# Substitutions in a minibinder against a bacterial DUF2237 protein

The surface this binder covers is made almost entirely of loops, which mix aromatic side chains with charged ones and leave backbone groups open for hydrogen bonding. It belongs to a bacterial DUF2237 domain-containing protein, and the binder is a helical miniprotein of 68 residues. All structures and binding effects here are computational predictions, with no experimental measurements behind them.

Target sequence: MKQNLLGEPLQTCSHMPLTGFYRDGLCRTDEHDRGRHVVCAQMTEHFLDFSKAQGNDLSTPIQPHFPGLKPGDFWCLCALRWIEAYQAGLAPKIRFAATDQALLQYIDMASLRPYALDIN

Starting binder: SEEERRELFEELVELLIEGARKHRPDLSEEEIREMAEERAENLLEYSPEFLDDPEAREAVVEVFFIVQ

In silico complex, binder last:
Amino acid sequence: MKQNLLGEPLQTCSHMPLTGFYRDGLCRTDEHDRGRHVVCAQMTEHFLDFSKAQGNDLSTPIQPHFPGLKPGDFWCLCALRWIEAYQAGLAPKIRFAATDQALLQYIDMASLRPYALDIN
Amino acid sequence: SEEERRELFEELVELLIEGARKHRPDLSEEEIREMAEERAENLLEYSPEFLDDPEAREAVVEVFFIVQ
């Protein structure tokens, strides 16, 4: 079983919108997932605008069945896309329980902690 | 029904294989089939409403390969 940033079993990020590399709602990864879709992040307007400007457009609808992500939605972001936003000061907050610990291969816990939605 | 679900599963798998051949030429046919089968199963479980509309079935490929 995949482990989250808390060292516990990975929890579901979101089924509505349905997210994850395999569209099972889990921010899990494997050797086929080049993007490392491991970061369960809560969308903000600023991040969605930034991500669109950087070539990762998550907000424009793809009709008829992808209405675009809205502020408040959870999505499994690619690790490097989250880090790009972090470096720009625009990274969204993260649900640690639904984020795969593989993210620690890219950035340390001390840098992540201010972005946690779900730690004390 | 189970037969309708099986027929939809096979249609989704074929669409996802076709999309993966175009967008992931780095993967072998075996890897593509395995990935497509898992994705099709998850769509049937979590988003069956996509499956009533032929345009929605085609859009599933675009959503998987464009929306990252």

Each design modifies the running best, initially the starting binder, and is compared with it. Substitutions always refer to the binder and carry forward only when a design becomes the running best.

## 1. D26Y+L27I

In a binder loop, Asp26 forms a salt bridge with target Arg34, and Leu27 grazes target His32. The predicted effect of D26Y+L27I on affinity is strongly detrimental. No reliable complex emerges. Losing the charge pair is a plausible cause, although a β-branched isoleucine could also distort the loop.

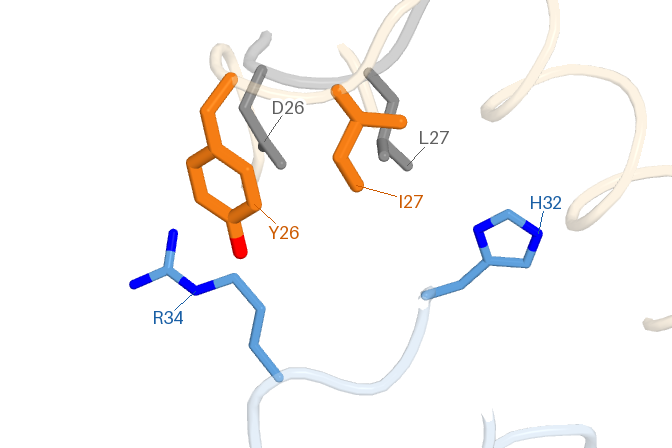
D26Y+L27I near target His32 and Arg34, with old side chains gray, new ones orange and target residues blue, as in all close-ups. Only one of the repeated predictions is pictured each time, with dashes for its possible hydrogen bonds; a bond that most other predictions lack is treated as absent in the text.

## 2. M35V

Met35, on the binder's second helix, rests against target Phe21 and Tyr22. M35V yields a binder predicted to be about equivalent to the running best. Valine keeps that packing and adds target His32. Elsewhere, backbone hydrogen bonding appears between binder Gln68 and target Asn56 but disappears between binder Val67 and target Arg23, so gains and losses may cancel.

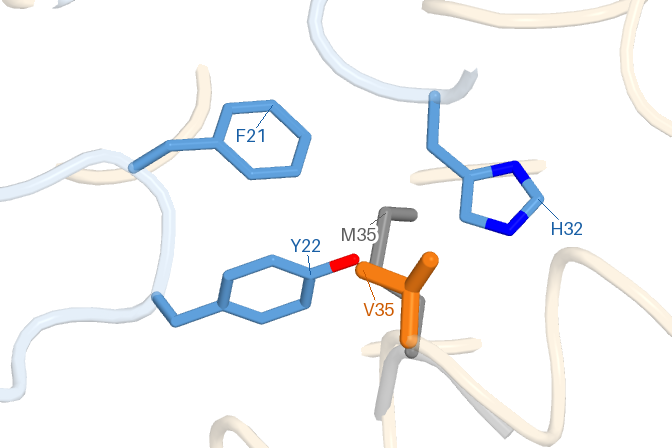
M35V beside target Phe21, Tyr22 and His32.

## 3. E38D+A59E

Binder Glu38 lies against target Tyr22 and pairs with target Arg28, close to the like-charged target Asp24. Ala59, on the binder's third helix, brushes target Gln63 and Pro64. Introducing E38D+A59E sharply lowers predicted affinity. The binder's placement becomes uncertain. The shorter aspartate may position its charge badly, or the new glutamate may crowd the target.

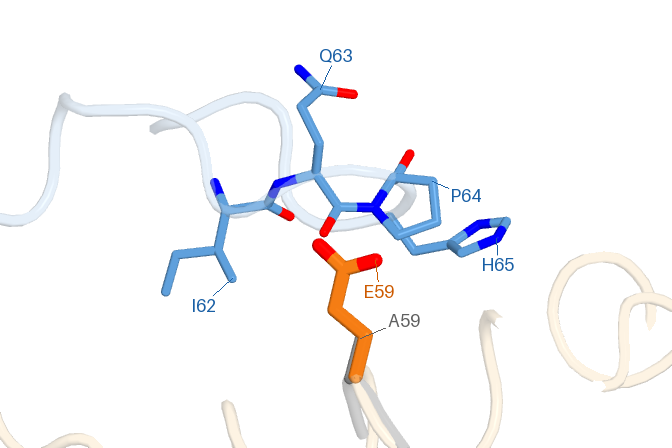
A59E, with the variant laid onto the earlier design's pose, near target Ile62, Gln63, Pro64 and His65.

## 4. R24M+E62K+F64V

Arg24, in a binder loop, hydrogen-bonds to the backbone of target His32 but presses against the similarly positive target Arg34. On the third helix, binder Glu62 contacts target Ile62, and binder Phe64 contacts target Arg23. Against the running best, the computed outcome of R24M+E62K+F64V is positive for binding, and this design takes its place.

Met24 packs against target Phe21, Lys62 has no persistent partner, and Val64 only skims target Arg23. Binder Gln68 gains packing with target His37, while binder Ala56 loses it with target His65. Trading repulsion for hydrophobic contact at position 24 is an attractive explanation, but the credit belongs to the whole set.

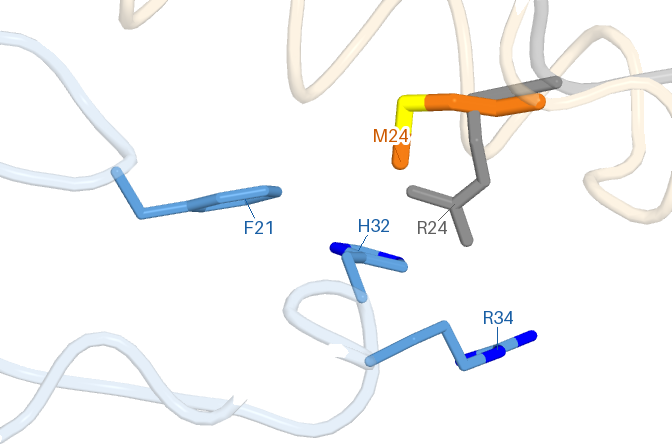
R24M among target Phe21, His32 and Arg34.

## 5. N42Y

Asn42, on the binder's second helix, hydrogen-bonds to the backbone of target Tyr22 and fits against target Arg23 and Asp24. The expected effect of N42Y on affinity is severely detrimental. The model finds no convincing arrangement. A bulky ring probably cannot fit where a short amide reaches the backbone.

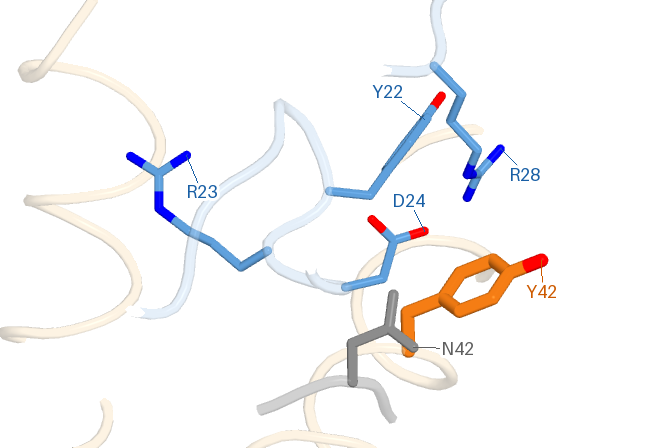
N42Y beside target Tyr22, Arg23, Asp24 and Arg28.

## 6. E31F+L43T

On the binder's second helix, Glu31 contacts target His32 and Leu43 contacts target Arg23. Applying E31F+L43T yields a far looser binder in the prediction. No trustworthy binding geometry remains to inspect. Threonine is shorter than leucine and less suited to a helix, but the new phenylalanine may also contribute.

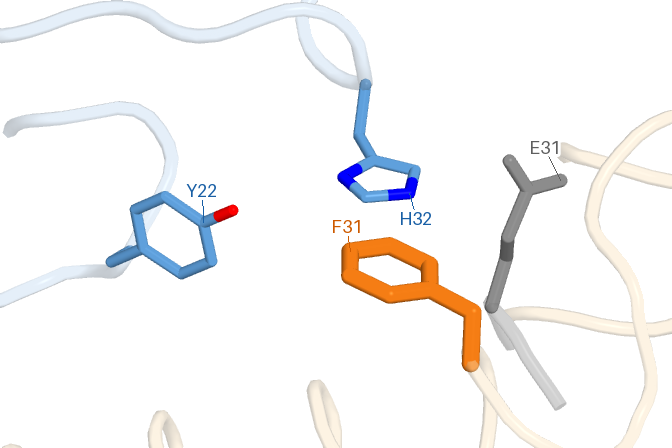
E31F near target Tyr22 and His32.

## 7. R39Y+L43H

Binder Arg39 hydrogen-bonds to the backbone of target Phe21 and lies along target Tyr22, a helical turn from binder Leu43 and its partner, target Arg23. Introducing R39Y+L43H greatly lowers modelled affinity. The complex is no longer well defined. Tyrosine is unlikely to reproduce arginine's flexible reach, and histidine brings polarity to a greasy position, so either could be responsible.

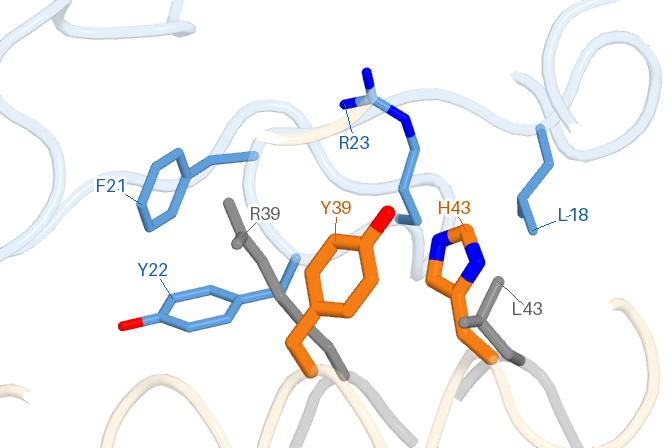
R39Y+L43H facing target Leu18, Phe21, Tyr22 and Arg23.

## 8. L43F+Y46R

Next to binder Leu43 and its contact with target Arg23, binder Tyr46 spreads across target His15, Leu18 and Asp24. Computed against the running best, L43F+Y46R is strongly negative for binding. The binder cannot be placed with confidence. Phenylalanine may overfill leucine's space, while arginine gives up a broad aromatic face.

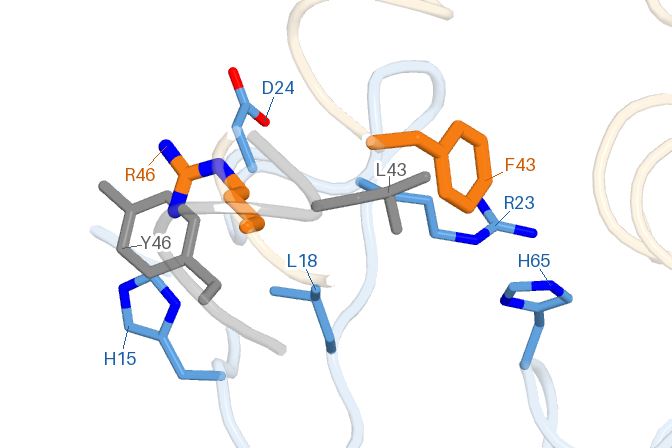
L43F+Y46R near target His15, Leu18, Arg23, Asp24 and His65.

## 9. Y46K+Q68N

Binder Tyr46 covers target His15, Leu18 and Asp24, and the binder's terminal Gln68 packs and hydrogen-bonds with target His37. The predicted effect of Y46K+Q68N on affinity is highly detrimental. No dependable pose results. A slender lysine is probably a poor replacement for the ring, though the shortened terminal amide may share the blame.

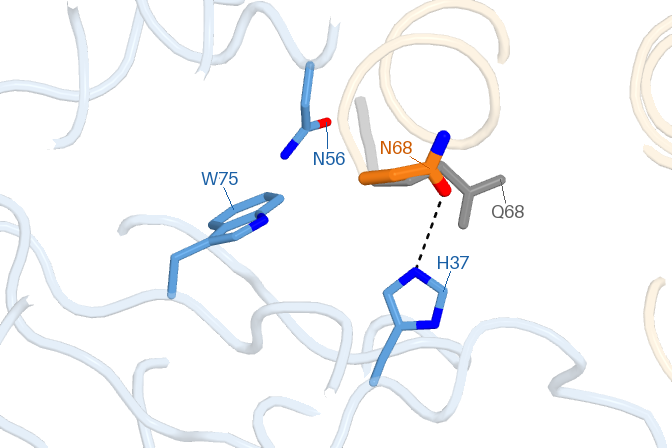
Q68N near target His37, Asn56 and Trp75.

## 10. L43M+S47A

Binder Leu43 leans on target Arg23, and Ser47, in the following binder loop, just reaches target Leu18. L43M+S47A yields a looser binder by prediction. Met43 only brushes target Leu18 and Arg23, and Ala47 stays as marginal as serine. Weaker packing at position 43 is the likelier reason, although serine's hydroxyl may help shape the loop.

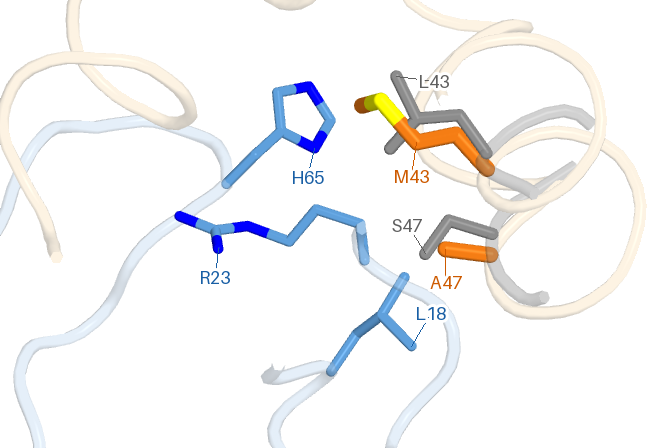
L43M+S47A near target Leu18, Arg23 and His65.

## 11. M35V

Binder Met35 still sits against target Phe21 and Tyr22, now in a design carrying R24M+E62K+F64V. Introducing M35V here raises predicted affinity, making this the running best. Valine again adds target His32, this time with no contacts lost elsewhere. A compact branched side chain seems to suit this aromatic cluster, but comparison with design 2 suggests that the benefit depends on the surrounding sequence.

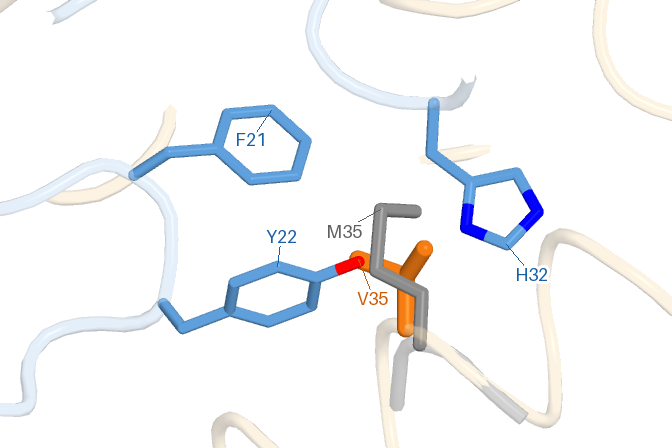
M35V against target Phe21, Tyr22 and His32.

## 12. N42T+A56N

Binder Asn42 bonds to the backbone of target Tyr22 and touches target Arg23 and Asp24. Ala56, on the binder's third helix, meets target His65 in the current model. Relative to the running best, N42T+A56N is computed to be negative for binding.

Thr42 keeps the hydrogen bond and the contact with target Asp24 but loses target Arg23. Asn56 gives up target His65 and merely grazes target Pro64. This thinner packing apparently outweighs a new hydrogen bond between binder Glu34 and target His32.

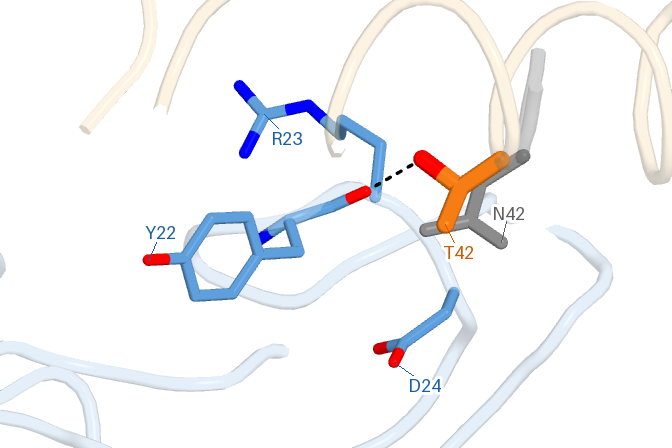
N42T beside target Tyr22, Arg23 and Asp24.

## 13. E31F+Q68N

Binder Glu31 touches target His32, and binder Gln68 hydrogen-bonds to target His37. The modelled effect of E31F+Q68N on affinity is detrimental. Phe31 finds no partner beyond target His32, while Asn68 exchanges the His37 bond for a backbone hydrogen bond with target Trp75. That exchange may be unfavorable, or the ring may be left too exposed.

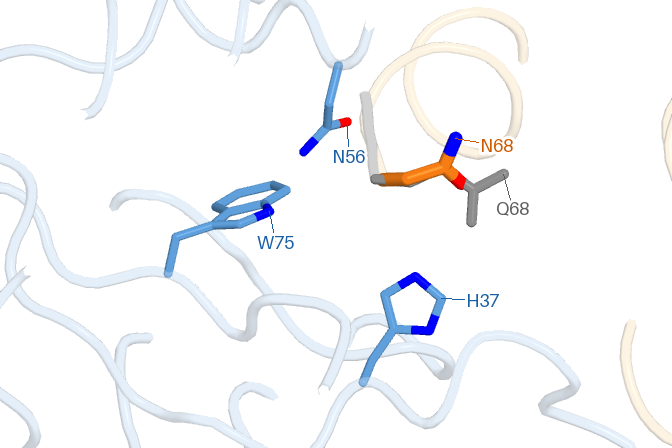
Q68N among target His37, Asn56 and Trp75.

## 14. E31Q

Binder Glu31 holds a negative charge against target His32. E31Q yields a binder expected to match the running best. Glutamine has nearly the same shape and keeps the contact, suggesting that the charge contributes little here.

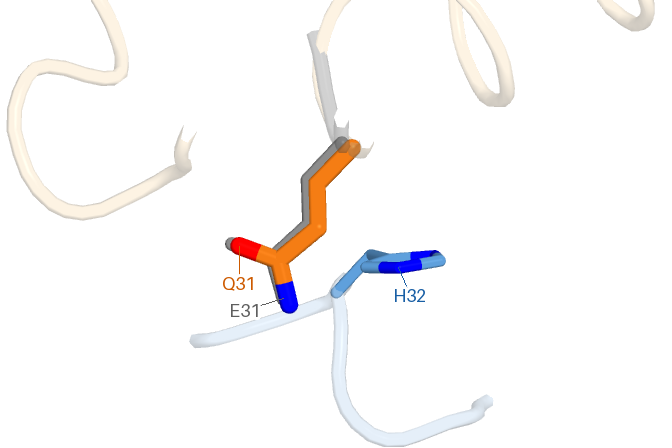
E31Q next to target His32.

## 15. Y46Q+K62F+V64F

Binder Tyr46 lies over target His15, Leu18 and Asp24. In the current model, binder Lys62 touches target Ile62, and binder Val64 makes a backbone hydrogen bond with target Arg23. Introducing Y46Q+K62F+V64F lowers predicted affinity steeply.

Gln46 hydrogen-bonds to target His15 and retains target Leu18, but loses target Asp24. Phe62 stays on target Ile62, and Phe64 packs against target Arg23 without the backbone bond. Binder Asn42 and Val67 also lose contacts with that arginine, while binder Gln68 gains target Asn56 and Cys78. Disruption around the arginine and removal of the tyrosine ring are both plausible costs.

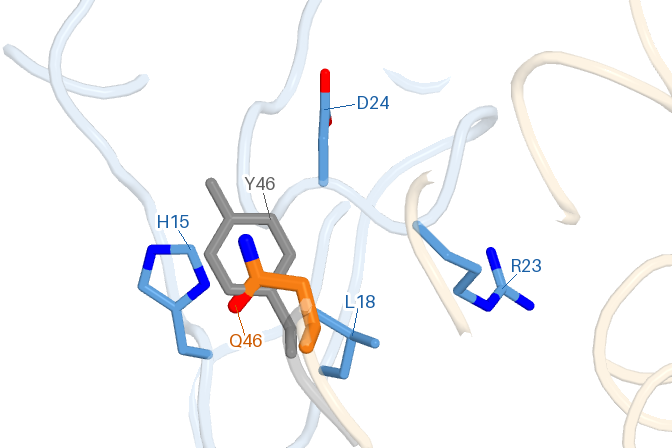
Y46Q near target His15, Leu18, Arg23 and Asp24.

## 16. V64Y

Binder Val64 engages target Arg23 through a backbone hydrogen bond. Computed against the running best, V64Y is strongly negative for binding. Tyrosine packs against the arginine and the bond disappears, as with phenylalanine in design 15. A large ring here probably hinders close approach of the backbone, although the starting binder accommodates one.

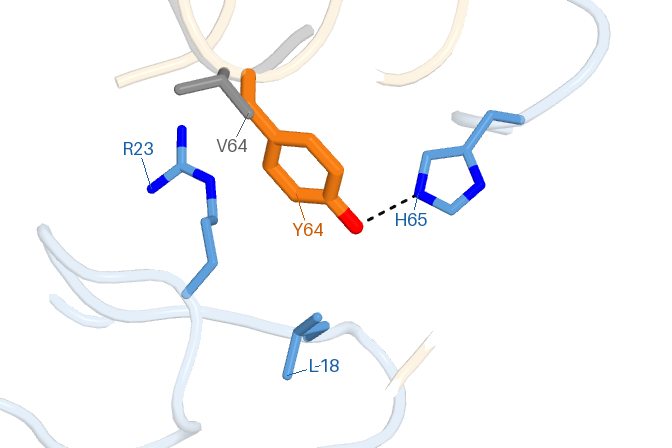
V64Y near target Leu18, Arg23 and His65.

## 17. E31Q+A56S

Binder Glu31 rests on target His32, and binder Ala56 on target His65. The predicted effect of E31Q+A56S on affinity is beneficial, and this design becomes the running best. Gln31 preserves its packing, while Ser56 hydrogen-bonds to target His65. Since E31Q alone is neutral in design 14, serine probably supplies the gain. Its hydroxyl adds a polar partner with little bulk, whereas the larger asparagine in design 12 misses this histidine.

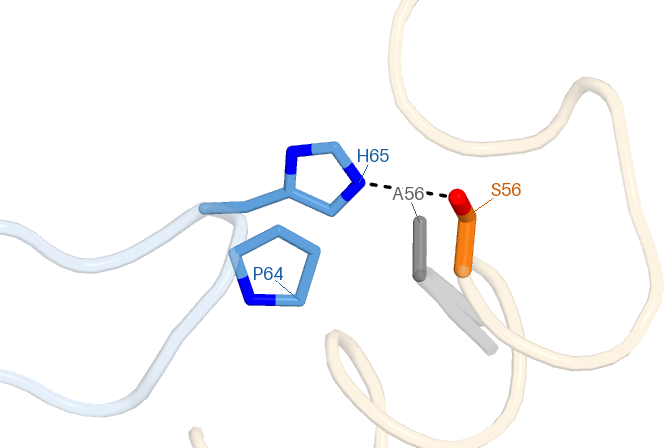
A56S beside target Pro64 and His65.

## 18. V35L+Y46R+V63Y

Binder Val35 contacts target Phe21, Tyr22 and His32, binder Tyr46 covers target His15, Leu18 and Asp24, and binder Val63 meets target Ile62 and Phe66. Applying V35L+Y46R+V63Y yields a much looser binder in the model.

Leu35 loses target His32, and Arg46 hydrogen-bonds to target His15 but loses target Asp24. Tyr63 keeps target Phe66, bonds to the backbone of target Leu18, and gains packing and a backbone hydrogen bond with target Arg23. Both it and binder Ile66 lose target Ile62. The new hydrogen bonds seemingly fail to repay the lost packing.

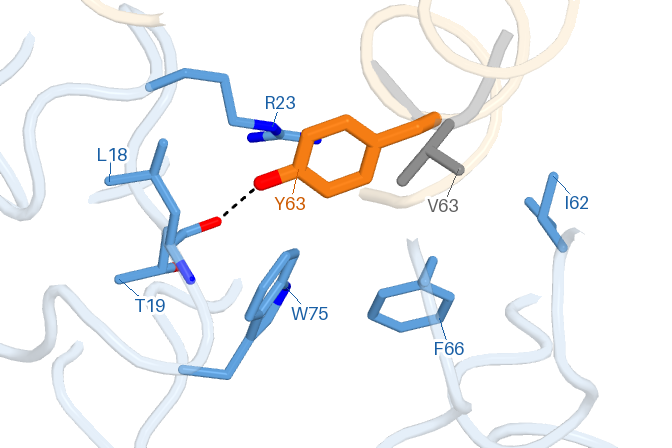
V63Y among target Leu18, Thr19, Arg23, Ile62, Phe66 and Trp75.

## 19. V35I+E38A

Binder Val35 nestles among target Phe21, Tyr22 and His32. Binder Glu38 touches target Tyr22 and pairs with target Arg28, near target Asp24. Introducing V35I+E38A leaves predicted affinity about the same, so the running best stands.

Ile35 keeps valine's partners, and Ala38 retains target Tyr22. Binder Leu27 loses packing with target His32, as does binder Arg39 with target Phe21. Alanine removes attraction to target Arg28 and repulsion from target Asp24 together, which may roughly balance.

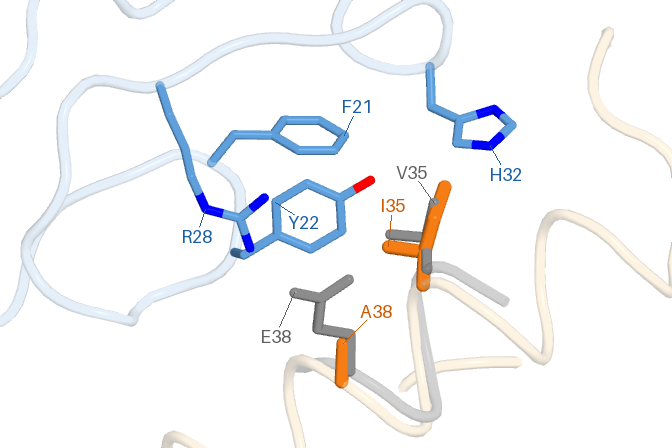
V35I+E38A near target Phe21, Tyr22, Arg28 and His32.

## The final design

The best overall is design 17, which carries R24M+E31Q+M35V+A56S+E62K+F64V. It is predicted to bind far better than the starting binder, with a confidently modelled interface.

Final binder: SEEERRELFEELVELLIEGARKHMPDLSEEQIREVAEERAENLLEYSPEFLDDPESREAVVKVVFIVQ

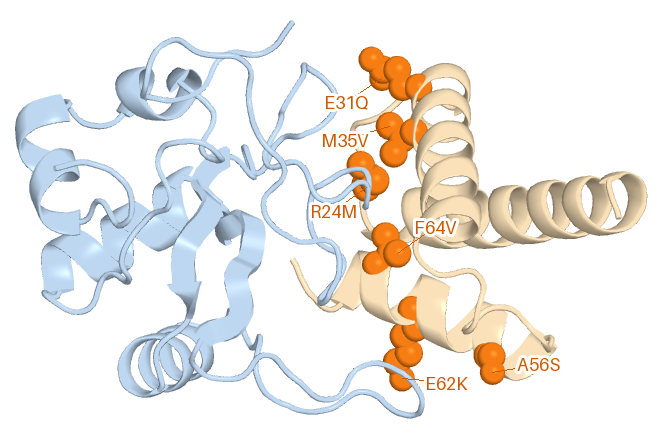
The whole final complex, with the target pale blue, the binder pale orange and side chains that differ from the start shown as orange spheres.

## What this target wants

The predictions favor a close fit between the binder's second helix and the target loop from Phe21 to Asp24. Binder position 35 suits a β-branched hydrophobe that also reaches target His32. Arg39 and Asn42 supply hydrogen bonds to the target backbone, Leu43 is best left alone, and Tyr46 provides an aromatic face for target His15, Leu18 and Asp24. Every design replacing residue 43 or 46 fares worse, though always with other substitutions present.

On the other side of the interface, the models favor a small hydroxyl at binder position 56 for target His65 and a small side chain at position 64 near target Arg23. Binder Val63, Ile66 and Val67 give aliphatic cover to the patch formed by target Ile62, Phe66 and Trp75.

At the edge, the favored design keeps binder Asp26 opposite target Arg34 and has a neutral hydrophobe at position 24, though neither choice is tested alone. Charge appears optional at binder position 31, and perhaps at 38. The clearest things to avoid are tyrosine at binder position 42 or 64, each very costly by itself in the predictions, and, more tentatively, trading close packing for extra hydrogen bonds.